# Designing a minibinder for a DUF4123 protein

How can a small protein satisfy exposed backbone, greasy side chains and charges of both signs on a single surface? That is the problem at this site on a DUF4123 domain-containing protein from Pseudomonadota. Burying nonpolar surface pays, but polar groups that lose their water need new partners.

Target sequence: MSGNENTVHIYVLADGAAYPLRLAALLREAGTEFRNVYAGLPEEEAGDASLFLARVADANAPWLAELDAMDLQAPCLTLIWSRADIDPLARHLRQFLIADIGDGMTALIRYYDPRNLLLAMEVWGDEISDKLMEPIEQWKYRGHSESWERIDGPANSGATQTVPLSIQLTQEQLDRLVQHCEPDQLLAALVESGTAPQDGPYLPRFSDFLHRYQKAAAWGLTEPADRLRFCELSYQYGPAFDEHGSVRIALEKRMHSGSSMAACEEGIHPATWEQLLTKAKRSR

Starting binder, 86 residues: MKKKIDKEIAKEIFRKLLREQPANLSLSTLEKKVEKLEEDGDVDLESVVEIYNVLKKNNIMPKFMLDKIFEEFGIDVEEIEIEEEE

A model of the two together, with the target as the first chain:
């Protein structure tokens, strides 16, 4: 049962996987009350890359300010307002982590990632989402302009789910999750390869990437690998590289033929790439 | 260079996937697939193909990312592709 019914507690729900070397260490150093939401699941083996629920006793605490800055750099943080005590809330959140995906298999659903939260609720539907929100008065995460977005819960907040929950996802629902998150995944790959910058807040970097990604989609690049290659070239040769006459002609031809981005790229004269590279270096 | 594959591979796959995917096979599912592995703890190509196929069949991530992860373990993805049916 919830604790102080006259008090709404503030919690941080934090994705340790974003900062496996720092996030859990920060919570331990702060001495704040926190729980590993994966506790009791095999996924607890993730250690400091697990999901953490921490109580906010002081909105001005240095650990919270550092975590907020970490979220701006790599999305990892959502905020929960709830009348539930930390242990019932952690147990409640844990029940939504594992879904049955058929053939005796289960999946971990990363709904707690601020990049995934709204999508996960849309994919698994109103019944599951309403149960998730039962103890949660407000759930906040950052939007596109780095402002906090809000999901409001029911009037009878504080009640945690005590009945065993069975979430089932179809392949179609899994496909929706993966397809929607592709831009985040492609940007991560480009950062890892050194193609895209890692400096600065995530949302402005993602917004810039999304612009390039949307251009790739507009050119009819339907395969993720082709969209990735287009975006690589966009960083290497500039965000307007596709406006060069020779590049545009090749992309139009590719759209008709359905060939890969690699084949399209190979068909463009090397002198064109040299011109684009020279132009990209000058505009720096 | 051939990488030894044992039941710890499931944990490594899980950790590598954890941050960037909206959904992952659960660790218990990955461990079950790896537990079909050979008696002495060395994992053959058949076991790797099974794990790869489960991940691919469930479309949890784009194929090129899946291939990249398996290549980091020293596994020839093209050999896996040859054994699949269309």

The binder's short strand pairs with the target's strand at Leu108, while its helices and loops cover the surroundings. Every gain, loss or lack of change described here is a computational estimate, as is every structure. Each mutant is made from the best design so far, the incumbent, and compared with it.

## 1. N24F+L27F

What happens when N24F+L27F puts aromatic rings in the binder's strand and second helix?

Result: Predicted affinity falls sharply, and the starting design remains the incumbent. Binder Asn24 pairs its backbone with target Leu108, and binder Leu27 rests against target Pro42, Glu43 and Glu45. The mutant cannot be placed reliably, so no new contacts are available to explain the loss.

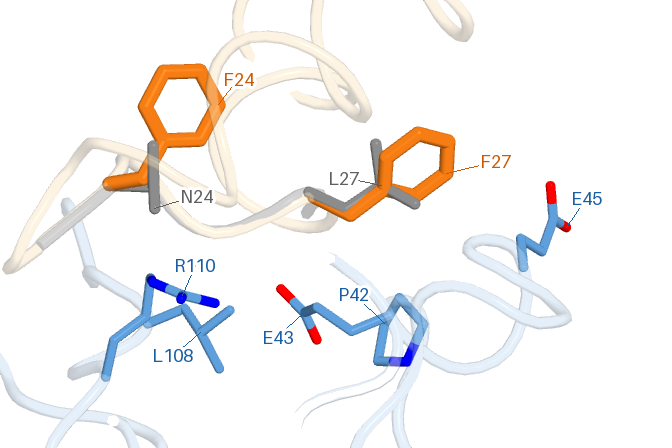
L27F and N24F near target Pro42, Glu43 and Leu108, with old side chains gray, new ones orange and target residues blue. Throughout, dashed lines are the polar contacts of just the one model drawn; the description keeps to bonds found in a majority of the models.

## 2. L18A+P22S+K68F

How does the binder fare with L18A+P22S+K68F?

Result: It is a poorer predicted binder and is set aside. In its first helix, Ala18 loses leucine's contact with target Ala17 and Ala49. In the following loop, Ser22 keeps the backbone bond to target Arg110 but trades packing against Val178 for hydrogen bonding. Binder position 68 stays unengaged, so lost nonpolar contact is a plausible cause.

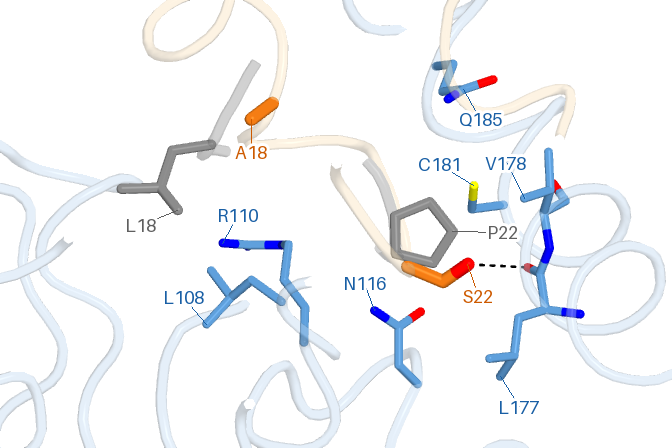
P22S and L18A with target Arg110, Leu177, Val178 and Cys181.

## 3. A23V+M61L

What comes of A23V+M61L, nonpolar exchanges in the strand and a loop?

Result: The pair is predicted to be beneficial, and this mutant becomes the incumbent. Binder Ala23 only grazes the target, whereas Val23 settles against target Leu174 and Leu177. Binder Leu61 brushes target Val178, where methionine made no lasting contact. Valine probably fills hydrophobic space better, though neither edit is tested alone.

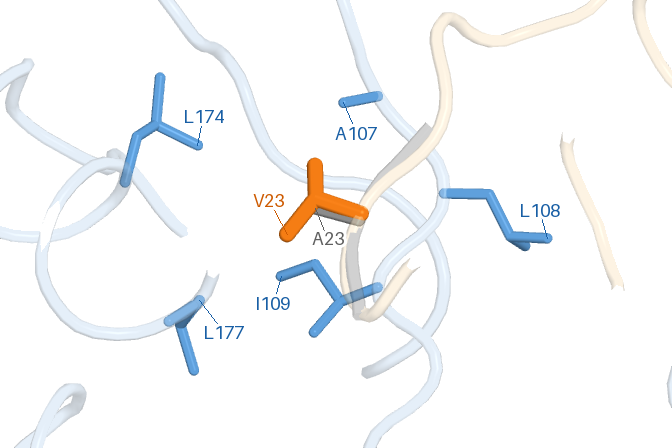
A23V among target Ile109, Leu174 and Leu177.

## 4. R19E+E39K

Do the charge reversals R19E+E39K matter?

Result: They are expected to hurt badly and are dropped. Binder Arg19, in the first helix, lies against target Ala17 and bonds through its backbone to Arg115; glutamate does neither. Binder loop position 39 is unengaged either way. A carboxylate may be unwelcome near target Asp15 and Asp113, the arginine's salt-bridge partners in the starting model.

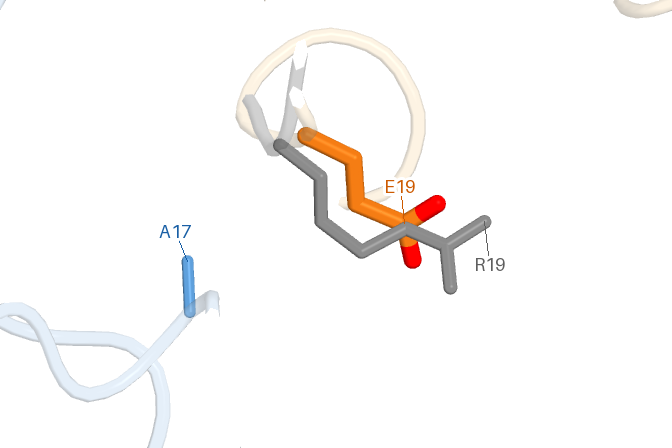
R19E beside target Ala17.

## 5. P22R+N24G+L27F

Which way does P22R+N24G+L27F move the prediction?

Result: Predicted affinity falls steeply, so the incumbent stays. Binder Arg22 gains a salt bridge to target Asp184 but lacks proline's backbone bond to Arg110. Binder Gly24 and Phe27 retain their backbone bonds, while Phe14 loses target Glu43 and Leu108. Glycine might loosen the strand, but the edits' effects cannot be separated.

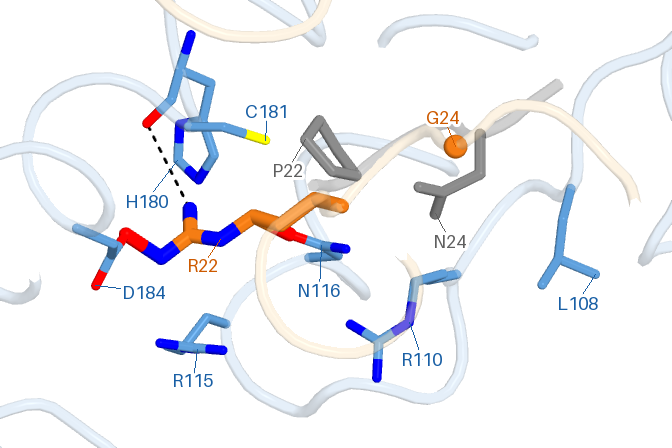
P22R and N24G with target Leu108, Arg110 and Asp184.

## 6. V23E+L27S+K32E

How does the site respond to the polar side chains of V23E+L27S+K32E?

Result: This is a much poorer predicted binder, and it is discarded. Binder Val23 and Leu27 both sit against the target, and Lys32 skims target Gly104. None of their replacements holds a contact, and the binder docks differently. The cost of burying glutamate beside target Leu174 and Leu177 may contribute.

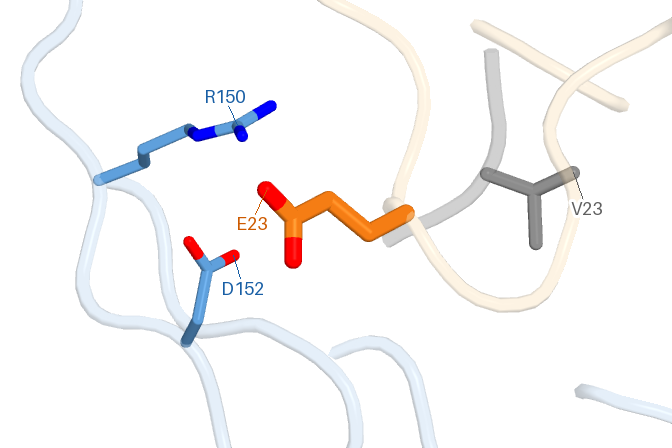
V23E with target Arg150 and Asp152, the old binder laid onto the new pose.

## 7. L18D+F64L+E72N

What should we expect from L18D+F64L+E72N, in the first and fourth helices?

Result: The set is predicted to be deleterious and is not kept. Binder Asp18 gives up target Ala17 and Ala49. Binder Phe64 spans target Leu186, Pro224, Ala225 and Leu228, but leucine reaches only the last. These losses seem to outweigh any relief from removing binder Glu72's charge near target Glu192.

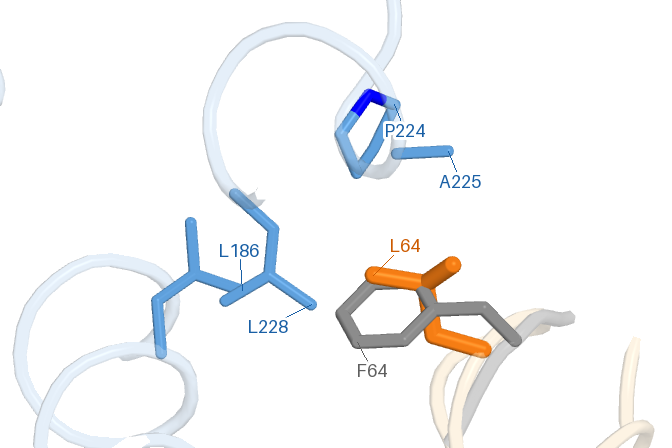
F64L with target Leu186, Pro224, Ala225 and Leu228.

## 8. L27F+S28G

What does L27F+S28G do at the start of the second helix?

Result: Predicted affinity falls, leaving the incumbent in place. Binder Phe27 meets the same target residues as leucine, and Gly28, like serine, makes only glancing contact. The contacts do not explain the decline, although glycine can destabilize a helix.

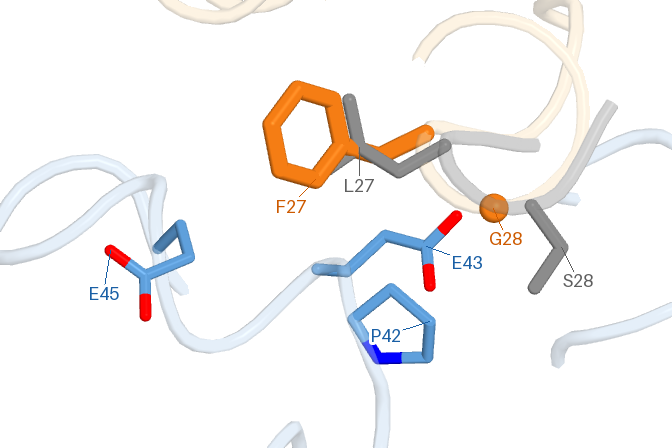
L27F and S28G beside target Pro42, Glu43 and Glu45.

## 9. R19F+P22W+N58H

How do the aromatic side chains of R19F+P22W+N58H affect the design?

Result: They are expected to hurt greatly, and none is retained. Binder Phe19 meets target Ala46 in place of Ala17. Binder Trp22 keeps its backbone bond but leaves target Leu177 and Val178, while binder His58, in the third helix, adds contact with target Ile101. Binder Phe14 loses its packing, suggesting a disturbed first helix.

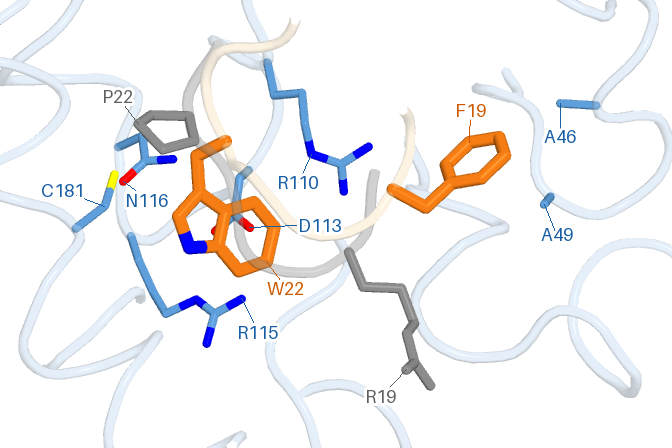
P22W and R19F with target Ala46, Arg110, Asn116 and Cys181.

## 10. L18V+S26M+E72D

Where does L18V+S26M+E72D leave us?

Result: With a far poorer predicted binder, and the same incumbent. Binder Ser26, in a loop, hydrogen-bonds to both the backbone and side chain of target Thr106. Methionine lacks that hydroxyl, and its backbone pairs with target Leu108 as the binder shifts. Binder Val18 and Asp72 hold no contacts. Altered strand alignment may be part of the cost.

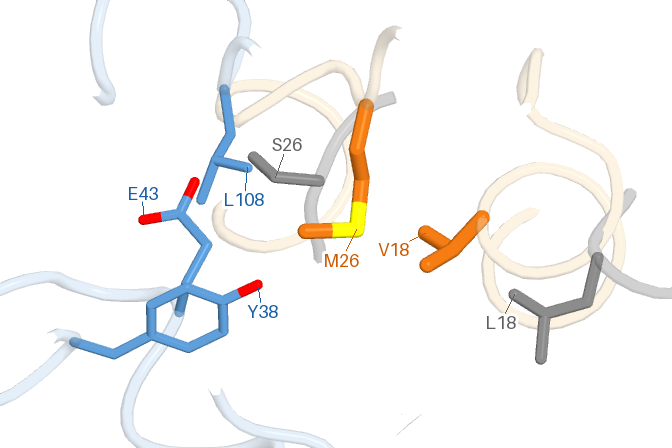
S26M and L18V with target Tyr38, Glu43 and Leu108, the old binder laid onto the new pose.

## 11. R19K+F64M

R19K+F64M preserves charge and hydrophobic character; what is its effect?

Result: The pair is predicted to be deleterious and is dropped. Binder Lys19 loses arginine's contact with target Ala17, and binder Met64 keeps target Pro224 and Leu228 but not Leu186 or Ala225. Shape apparently matters at one or both positions.

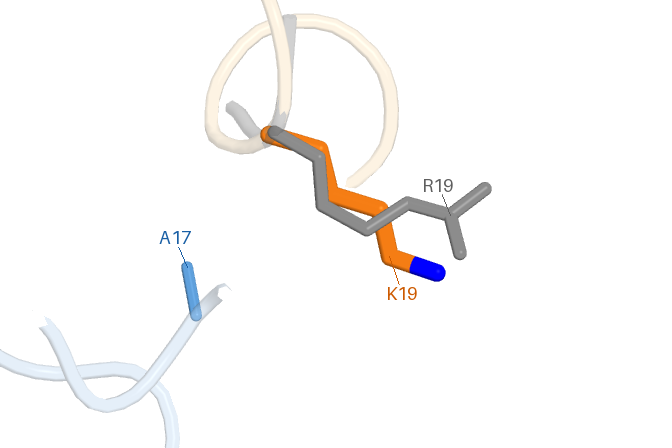
R19K beside target Ala17.

## 12. L27F+S28V+P62L

What follows from the hydrophobic edits L27F+S28V+P62L?

Result: Predicted affinity falls a long way, and the incumbent holds. Binder Val28 sits more closely against target Pro42, but binder Phe27 loses target Glu45. Replacing the binder's loop residue Pro62 removes its contact with target Pro224, and binder Phe64 leaves target Leu186. Proline may help position the fourth helix.

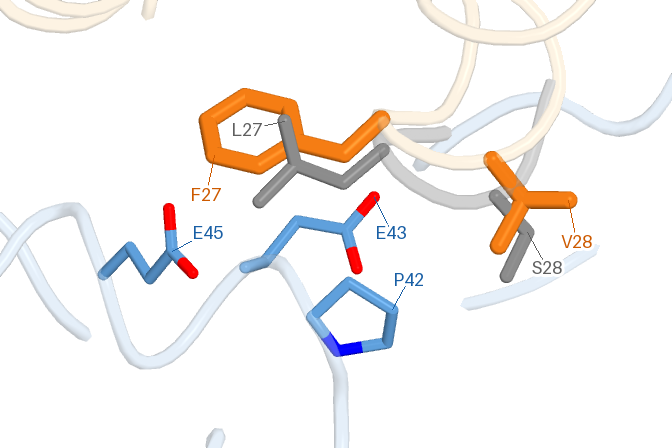
L27F and S28V beside target Pro42, Glu43 and Glu45.

## 13. Q21S+P22R+L61V

What about Q21S+P22R+L61V, all in loops?

Result: Predicted affinity rises, making this the incumbent. Binder Arg22 forms a salt bridge with target Asp184 and a hydrogen bond to the backbone of His180, despite nearby target Arg115. Unlike in mutant 5, it also keeps the backbone bond to target Arg110. Binder Ser21 exchanges glutamine's bond to target Gln185 for a backbone bond to Arg110, and binder Val61 merely brushes that Gln185. Arginine may pay when the backbone stays seated, though the edits share the credit.

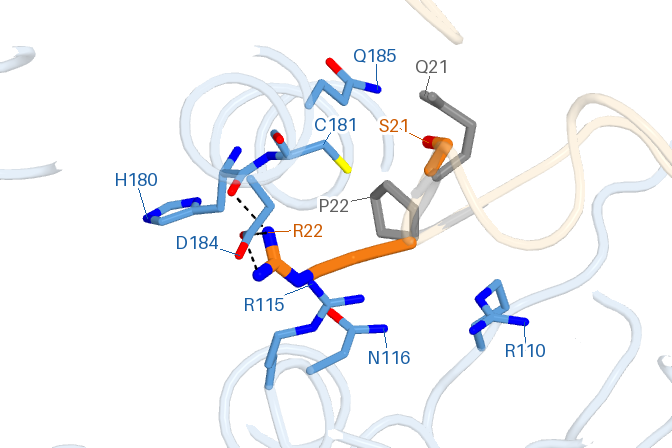
P22R and Q21S with target Arg110, His180, Asp184 and Gln185.

## 14. R19Q+V23F+N59L

How does this incumbent respond to R19Q+V23F+N59L?

Result: The edits are predicted to be strongly deleterious and are not kept. In the incumbent, binder Arg19 pairs with target Asp15, binder Val23 nestles among target Ile109, Leu174 and Leu177, and binder Asn59 grazes target Val178. The mutant has no dependable docked structure, so a lost salt bridge or crowding by phenylalanine remains conjecture.

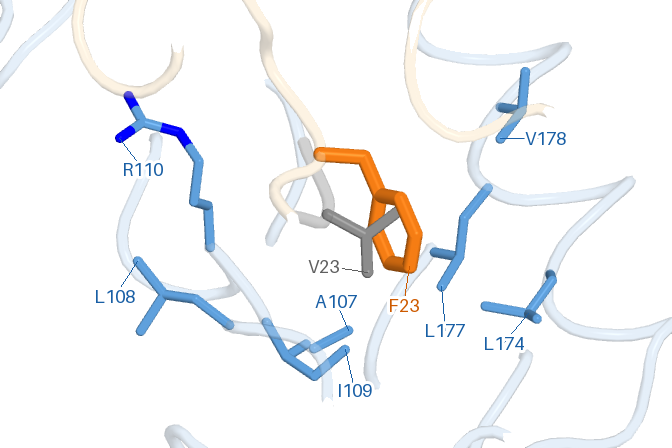
V23F with target Ile109, Leu174 and Leu177.

## What does this target want?

The best design is mutant 13, carrying Q21S+P22R+A23V+M61V, a much better predicted binder than the start.

Final sequence: MKKKIDKEIAKEIFRKLLRESRVNLSLSTLEKKVEKLEEDGDVDLESVVEIYNVLKKNNIVPKFMLDKIFEEFGIDVEEIEIEEEE

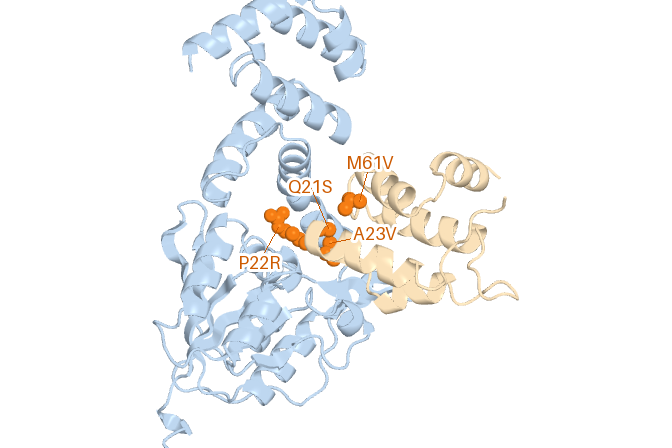
The final complex, with the target pale blue, the binder pale orange and side chains that differ from the start as orange spheres.

The predictions favor a binder whose backbone at positions 22, 24 and 26 pairs with target Arg110, Leu108 and Thr106. Along that stretch, they favor binder Ser21 together with Arg22, which reaches target Asp184, then a compact hydrophobe at 23, asparagine at 24 and a small hydroxyl side chain at 26.

Around this core, the preferred binder keeps Leu18 against the target's alanines, Arg19 near target Asp15, and Leu27 against target Pro42. Its Pro62 and aromatic Phe64 cover the patch around target Pro224.

The predictions disfavor mutants with acids at binder positions 18, 19 or 23, less nonpolar coverage at 18 or 64, any tested replacement of Arg19, or phenylalanine at 27. Because every mutant combines edits, each of these single-position preferences is an inference.